# Mutating a nanobody against a Thermoflavifilum UPF0102 protein

The target is UPF0102 protein SAMN05660895_0294, from Thermoflavifilum.

Target sequence: MAVHHQTGKEGEMLARQYLEKLGFEILHQNWRDEHREIDIIARKDKLLVFVEVKTRRGYRGGWPEYAIHAKKEADLLTAAQHYLEENPFEGEVRFDVIAIVFDARQQPHVHHIPDALQ

Starting nanobody, numbered sequentially along its chain: QVQLQESGGGLVQAGGSLRLSCAASGNIFSRDIMGWYRQAPGKEREFVAGIGSTYAIYADSVKGRFTISRDNAKNTVYLQMNSLKPEDTAVYYCAALISRLAKFYWGQGTQVTVSS

A model of the two together, with the target as the first chain:
């Protein structure tokens, strides 16, 4: 089993499982648009959701890439625009964040922020 | 349906300023994202700035020089462009992402030309 960076891969797997438990169908993971990437694209009924997965361990120092509102929002919006151009969808679109936080005992906690790009 | 119409483009000297406006017809709500893209000849259309209900997003190349703002009462979004450079020369397109329709709408574009 090849686990590249255990934290990021664990976080994405947990986010996928969380969405599946809520009844979402996972359409894509790590969908690429040039240098841009959408972590998860999922649907439920007439709702299409673009999901950014953030993973953090209990130690807070030295991980600025956990910033939720940085430049990645512009890339996410641009990638979503290209996706919708190629894949028209009859329904509603939403941008969500799923944050996976591992506590000191390495137990994951899932925090779902629906409609995060408001 | 949503229709977008840009205005305010033109020719300006480097270092100058322009203000673009985009009037929308149709129902646009505060949660819908409005914004500006631009396209220089021979290049792909690129993101410039976007604005939702509570915050704005800027491309790195325009941050600090451009300001996006929104007047929901007039159904209009603005792009104030200061300290313009020749590399800002492009056709500027207004865009709206209408969340309830999962669709981007585009204006016709307005030419901005920045001379040395």
């Amino acid at each position: 089993m090849a686990v590249h960076h255990q934290t990021g891969k664990e976080g994405e797997m947990l986010a996928r499982q969380y969405l599946e438990k809520l009844g979402f169908e996972i359409l894509h993971q790590n969908w690429r648009d040039e240098h841009r990437e959408i972590d998860i694209i999922a649907r439920k009924d007439k709702l299409l959701v673009f999901v950014e997965v953030k993973t953090r361990r209990g130690y807070r120092g030295g991980w600025p890439e956990y910033a939720i509102h940085a430049k990645k929002e512009a890339d996410l919006l641009t990638a979503a625009q290209h996706y919708l151009e190629e894949n028209p969808f009859e329904g509603e679109v939403r941008f969500d964040v799923i944050a996976i936080v591992f506590d000191a005992r390495q137990q994951p906690h899932v925090h779902h922020i629906p409609d995060a790009l408001q | 349906q949503v229709q977008l119409q840009e205005s305010g483009g033109g020719l300006v000297q480097a270092g100058g300023s322009l203000r673009l406006s985009c009037a929308a017809s149709g129902n646009i709500f505060s949660r819908d994202i409005m914004g500006w893209y631009r396209q220089a000849p021979g290049k792909e259309r690129e993101f410039v700035a976007g604005i939702g209900s509570t915050y704005a997003i800027y491309a790195d190349s325009v941050k600090g020089r451009f300001t996006i703002s929104r007047d929901n009462a007039k159904n209009t979004v603005y792009l104030q462009m200061n300290s313009l450079k020749p590399e800002d020369t492009a056709v500027y397109y207004c865009a709206a992402l209408i969340s309830r329709l999962a669709k981007f709408y585009w204006g016709q574009g307005t030419q901005v030309t920045v001379s040395s």

All structures and binding effects here are model predictions, so experiments might show otherwise.

## L97Q, S99L and R100T

Problem: Our template is always the best binder so far. Do the CDR3 mutations L97Q, S99L and R100T strengthen its predicted binding?

Solution: No, predicted binding gets far weaker. In the template, L97 rests on target V93 and F95, S99 forms a backbone hydrogen bond with V93, and R100 lies against target E92. The mutant has no reliable pose, and we cannot single out one mutation.

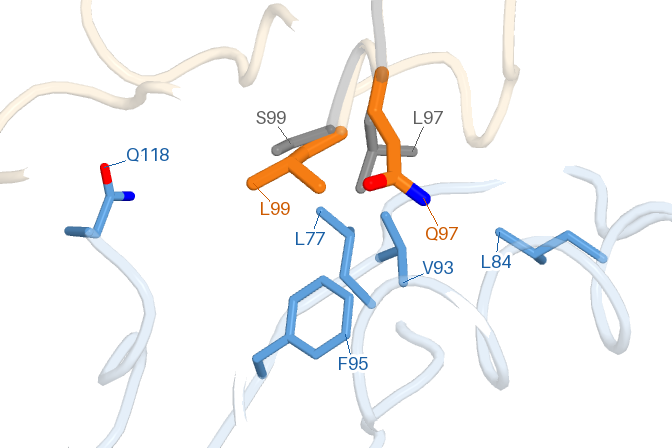
L97Q and S99L on the template's pose near target V93 and F95, with old side chains gray, new ones orange and target residues blue. Throughout, dashed lines are the polar contacts of just the one model drawn; the text follows the consensus of the predictions, so the two can differ.

## L101I

Problem: Does L101I in CDR3 compromise predicted binding relative to the template?

Solution: No, it roughly matches it. Either side chain only grazes target F89 and G91, so branching probably matters little, although binder A102 loses contact with target E92. We keep the template.

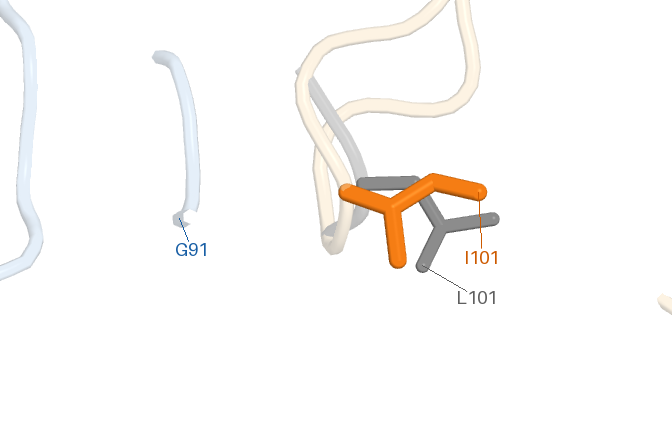
L101I beside target G91.

## S99L

Problem: True or false: S99L alone makes a weaker predicted binder.

Solution: False, it is predicted to bind more strongly. Leucine keeps the backbone bond to target V93 and adds nonpolar packing against it, which apparently outweighs A102 losing target E92. This mutant becomes the template.

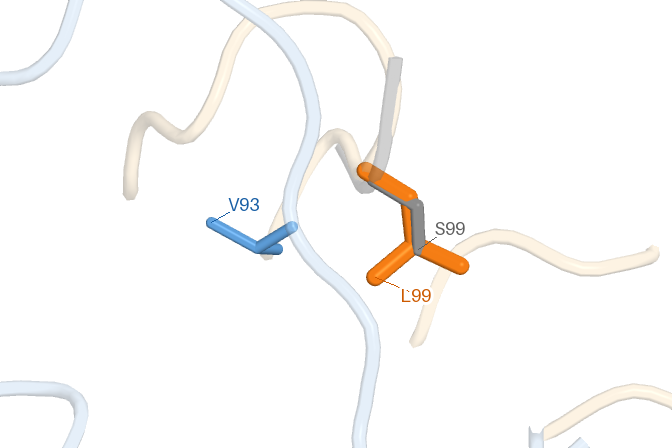
S99L beside target V93.

## T54G, Y55R and A102G

Problem: Do T54G and Y55R in CDR2, with A102G in CDR3, strengthen predicted binding?

Solution: No, it falls sharply. T54 and Y55 held the target's tail, L117 and Q118. Now G54 has no lasting contact and R55 merely brushes target E85. G102 bonds to the backbone of target V93 instead of G91 and gives up alanine's packing. The binder seems to have shifted, with no single mutation clearly responsible.

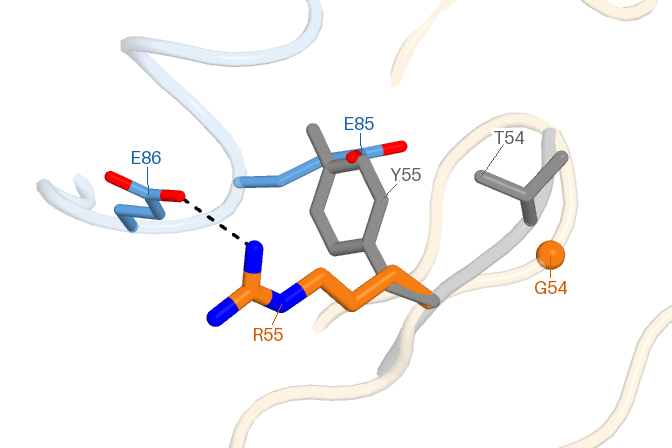
Y55R and T54G near target E85 and E86, with the old binder laid onto the new pose.

## R31D, T54R and I57R

Problem: Do R31D in CDR1, with T54R and I57R in CDR2, compromise predicted binding?

Solution: Yes, severely, and no dependable pose emerges. R31 formed a salt bridge with target D115, T54 bonded to target Q118, and I57 lay on target E73 and A74. Aspartate might repel D115, but the combination leaves that unproven.

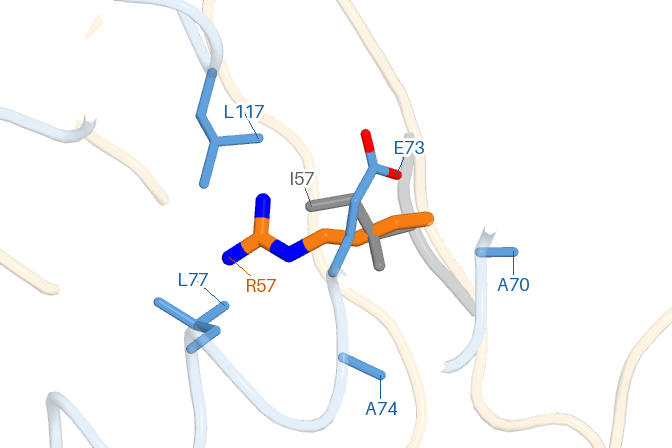
I57R on the template's pose near target A70, E73, A74 and L77.

## Y55R

Problem: True or false: Y55R alone makes a weaker predicted binder.

Solution: False, predicted binding improves. Arginine gives up tyrosine's hydrogen bond to target L117 but still packs on L117 and Q118, and adds a salt bridge to target E73. Binder I33, S53 and I57 also gain contacts with the tail. Charge pairing plausibly drives the gain, and this becomes the template.

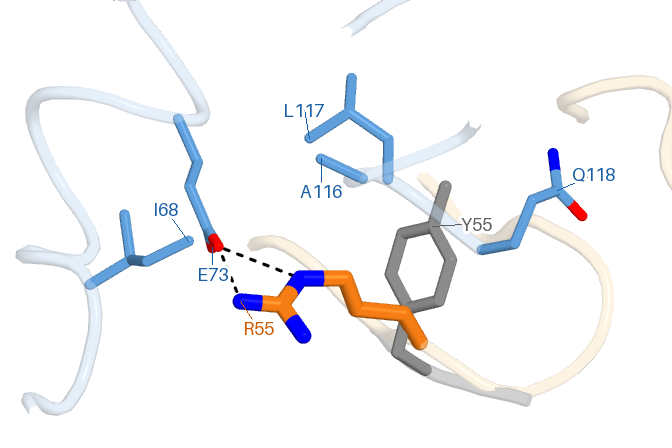
Y55R among target I68, E73, L117 and Q118.

## I33R, S53R and L101E

Problem: Do I33R, S53R and L101E, one in each CDR, strengthen predicted binding?

Solution: Yes, binding is predicted to strengthen. R33 trades isoleucine's packing on target L77 and F95 for a salt bridge to E73, while keeping L117. R53 bonds backbone to backbone with target Q118, and E101 remains peripheral. Binder Y37 now engages target T78, and R55 bonds to target I68. The credit belongs to the set, and all three carry forward.

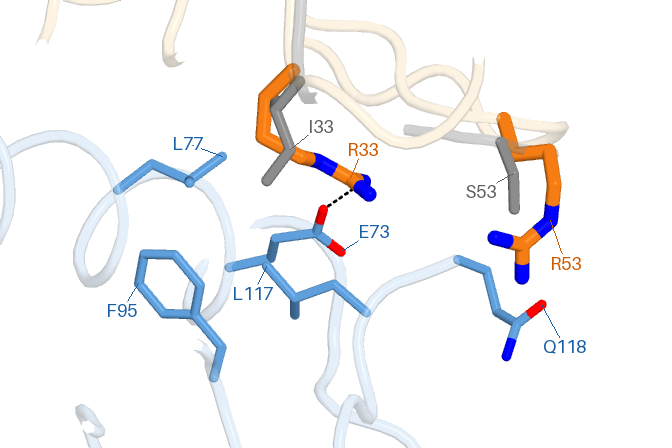
I33R and S53R near target E73, L77, L117 and Q118.

## L99V

Problem: Does L99V compromise predicted binding relative to this template?

Solution: No, it comes out about level. Valine preserves both the backbone bond and the packing on target V93, so a shorter branched side chain seems sufficient. L99 stays.

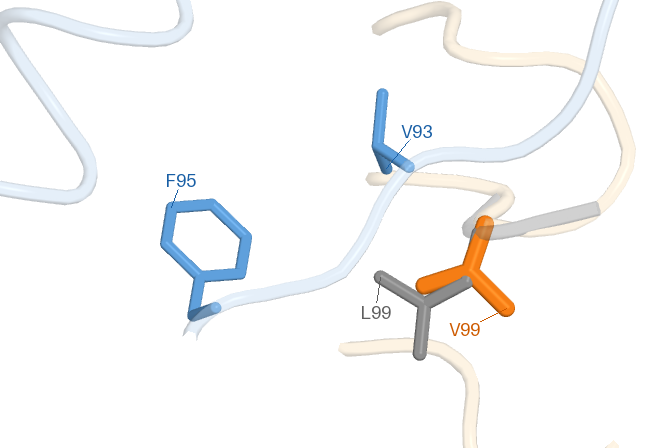
L99V beside target V93 and F95.

## L97W

Problem: True or false: L97W makes a weaker predicted binder.

Solution: True, and the predicted loss is large. Tryptophan keeps target F95 but leaves V93 for the helix residues L77, A80, Q81 and L84. Meanwhile binder Y37 loses target T78, and F104 loses L84. The bulky ring probably crowds its neighbors off the helix.

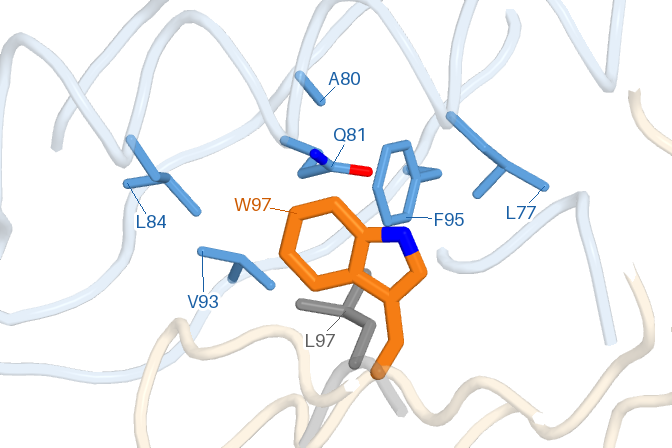
L97W among target L77, A80, Q81, L84, V93 and F95.

## R53S, T54V and L99S

Problem: Do R53S, T54V and L99S strengthen predicted binding?

Solution: No, it gets weaker. S53 still bonds to target Q118, but V54, lacking threonine's hydroxyl, hardly touches it. S99 keeps its backbone bond to target V93 without the packing. Since S99L helped earlier, reversing it probably contributes.

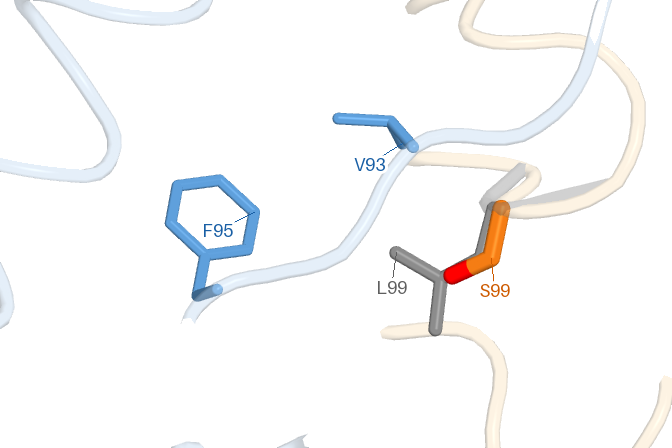
L99S beside target V93 and F95.

## F104Y

Problem: Does F104Y in CDR3 compromise predicted binding?

Solution: Yes, heavily. Either ring lies on target Q81 and L84, but the mutant loses binder R33's salt bridge to target E73 and Y37's hold on T78. The added hydroxyl may disturb how the binder sits, though the local contacts do not show how.

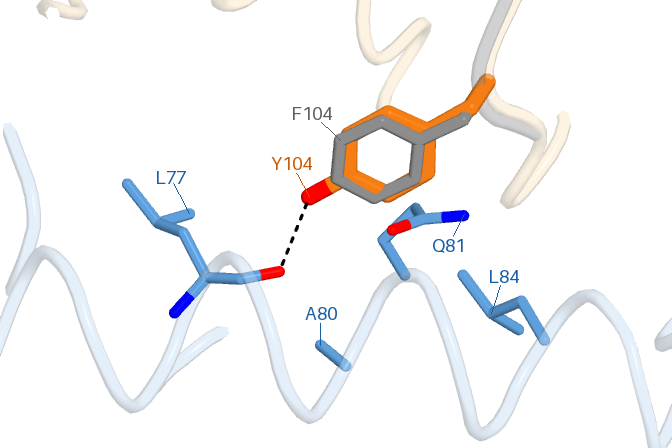
F104Y near target L77, A80, Q81 and L84.

## R31I

Problem: True or false: R31I makes a weaker predicted binder.

Solution: True, it is predicted to be much weaker. The salt bridge to target D115 vanishes, and isoleucine finds no steady partner. Binder Y37 also leaves target T78, and new framework contacts with target K71, L77 and H82 evidently fail to compensate.

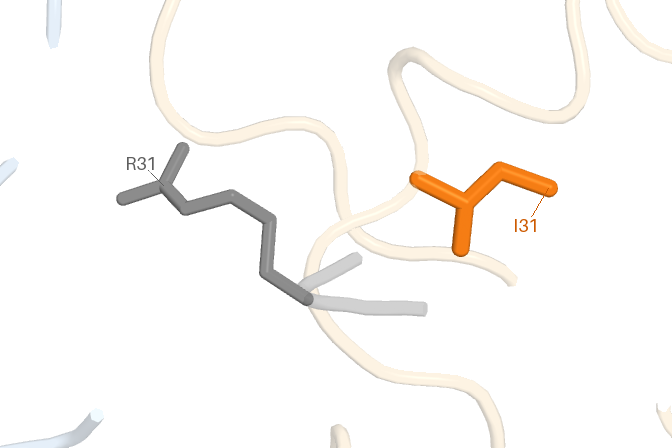
R31I with the old binder laid onto the new pose, and no target residue near enough to draw.

## L97A

Problem: Does L97A strengthen predicted binding?

Solution: No, it drops steeply. Alanine no longer holds target V93 or F95, although binder L99 picks up F95. Taken with L97W, this suggests that the site needs a medium-sized hydrophobic side chain.

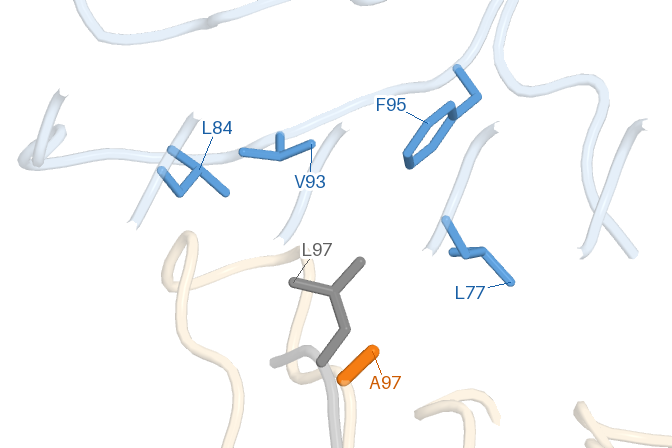
L97A near target L77, L84, V93 and F95.

## L99A

Problem: Does L99A compromise predicted binding?

Solution: Yes, it does. The backbone bond to target V93 survives, but the packing goes. Like serine, alanine seems too small to cover the surface that leucine and valine reach.

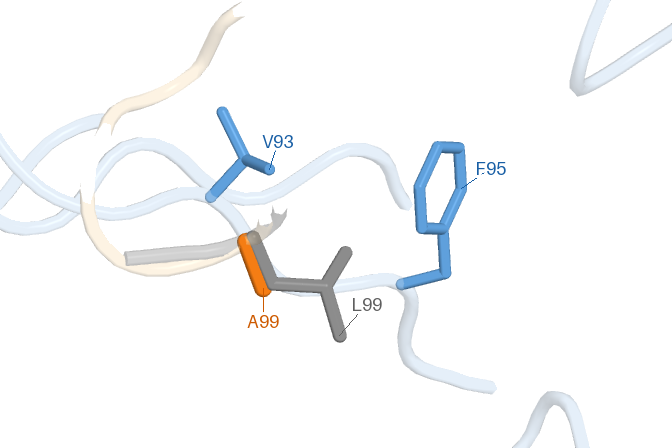
L99A beside target V93 and F95.

## L99G

Problem: True or false: L99G makes a weaker predicted binder.

Solution: True, by a wide predicted margin. Again only the backbone bond to target V93 remains, but now binder R31 also loses its salt bridge to target D115, and R53 its backbone bond to Q118. Glycine's flexibility may add to the cost of lost packing.

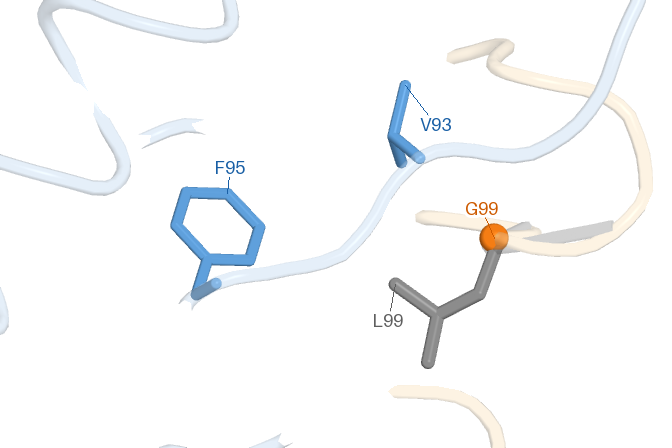
L99G beside target V93 and F95.

## R33T

Problem: Does R33T strengthen predicted binding?

Solution: No, it becomes far weaker. Short, neutral threonine only skims target L77, giving up the salt bridge to E73 and the packing on L117. Binder Y37 and R53 lose contacts too. Arginine's charge and reach both seem valuable here.

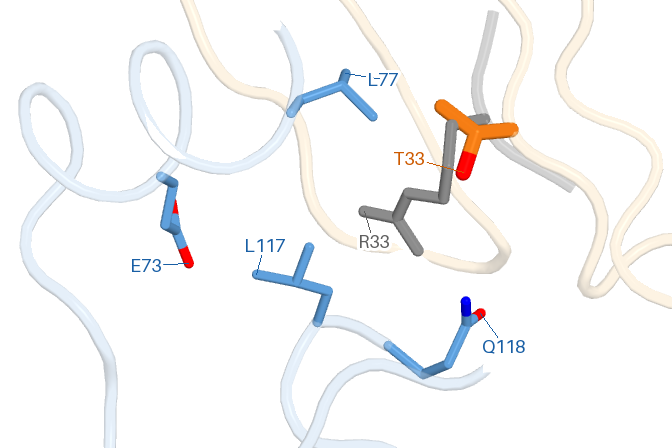
R33T near target E73, L77, L117 and Q118.

## R31L

Problem: Does R31L compromise predicted binding?

Solution: Yes, greatly. Leucine, like isoleucine, cannot pair with target D115 and makes no stable contact. Binder T54 also loses its bonds to target Q118, and R55 its bond to I68. The salt bridge may help position CDR2.

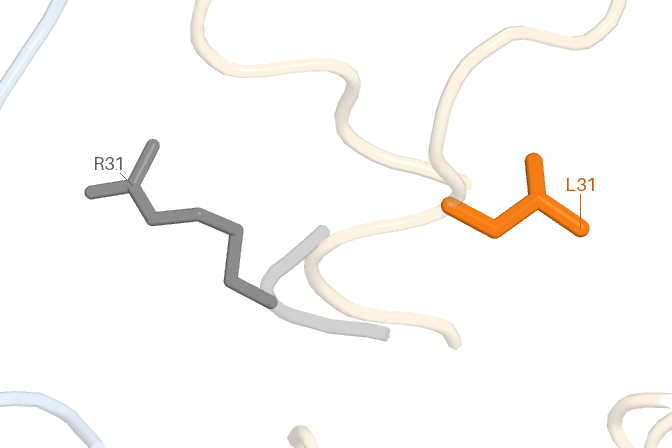
R31L with the old binder laid onto the new pose, and no target residue within drawing range.

## A102V

Problem: True or false: A102V makes a weaker predicted binder.

Solution: True, the predicted decline is large, and the pose becomes uncertain. A102 nestles against target F89 and E92 while its backbone bonds to G91. That close approach probably leaves no room for a branched side chain.

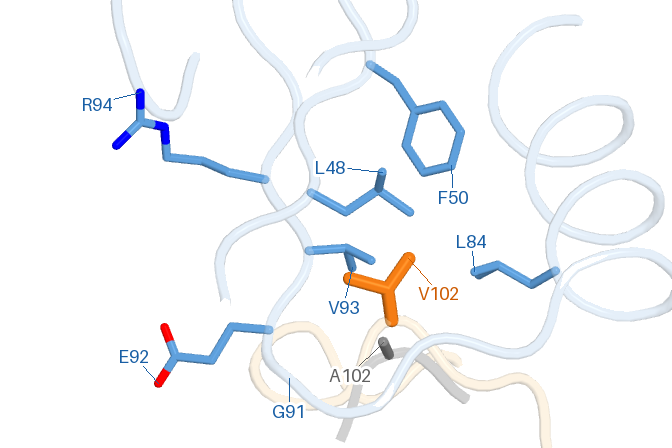
A102V on the template's pose near target L84, G91, E92 and V93.

## L99F, R100P and F104L

Problem: Do L99F, R100P and F104L in CDR3 strengthen predicted binding?

Solution: No, it is far weaker, with no trustworthy pose. L99 held target V93, R100 just skirted target G91 and E92, and F104 covered target Q81 and L84. Added bulk, proline's rigid backbone or the lost ring could each be responsible.

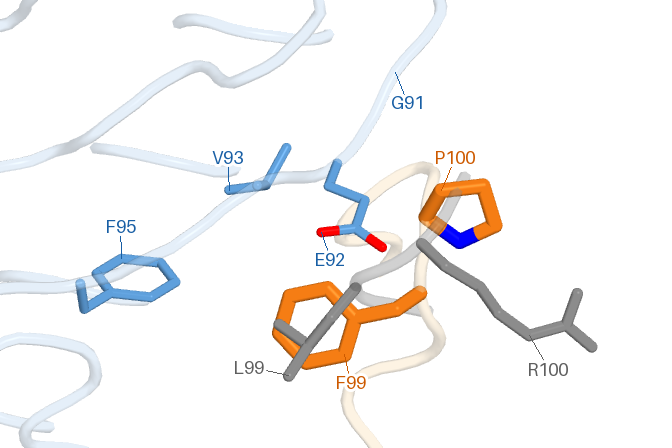
L99F and R100P near target G91, E92, V93 and F95.

## What this target wants from a binder

The best design carries I33R, S53R, Y55R, S99L and L101E. It is predicted to bind far better than the starting nanobody, with a confidently modelled interface.

Final sequence: QVQLQESGGGLVQAGGSLRLSCAASGNIFSRDRMGWYRQAPGKEREFVAGIGRTRAIYADSVKGRFTISRDNAKNTVYLQMNSLKPEDTAVYYCAALILREAKFYWGQGTQVTVSS

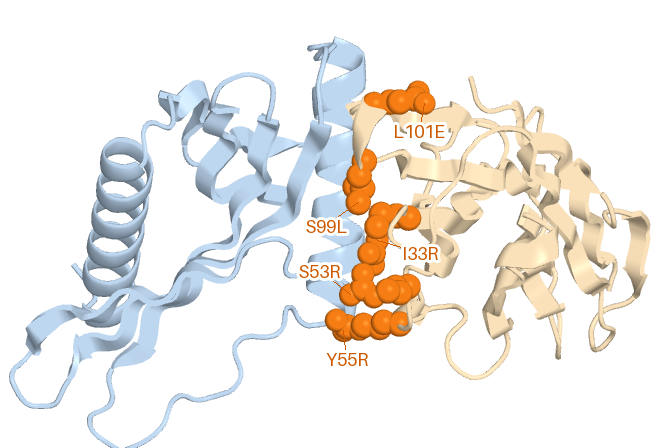
The final complex, with the target pale blue, the binder pale orange and the side chains that differ from the start as orange spheres.

The predictions favor positive charge facing the target's acidic residues: binder R31 for target D115, and binder R33 and R55 for target E73. They disfavor neutral replacements at 31 or 33. Binder R53 and T54 hold target Q118 through hydrogen bonds, though neither was mutated alone.

In CDR3, they favor hydrophobic side chains of the right size. On target V93 and F95, binder position 97 does best with leucine, and poorly with alanine or tryptophan. Position 99 takes leucine or valine against target V93, while serine, alanine and glycine fall short. Alanine is preferred to valine at 102, beside target F89 and G91, and phenylalanine to tyrosine at 104, on target Q81 and L84. Peripheral position 101 appears more tolerant.

Finally, binder Y37, F47, I57 and W106 lie along the target's helix. Several of the most damaging mutations pull Y37 away from target T78, so the predictions favor mutations that fit locally while leaving the surrounding contacts intact.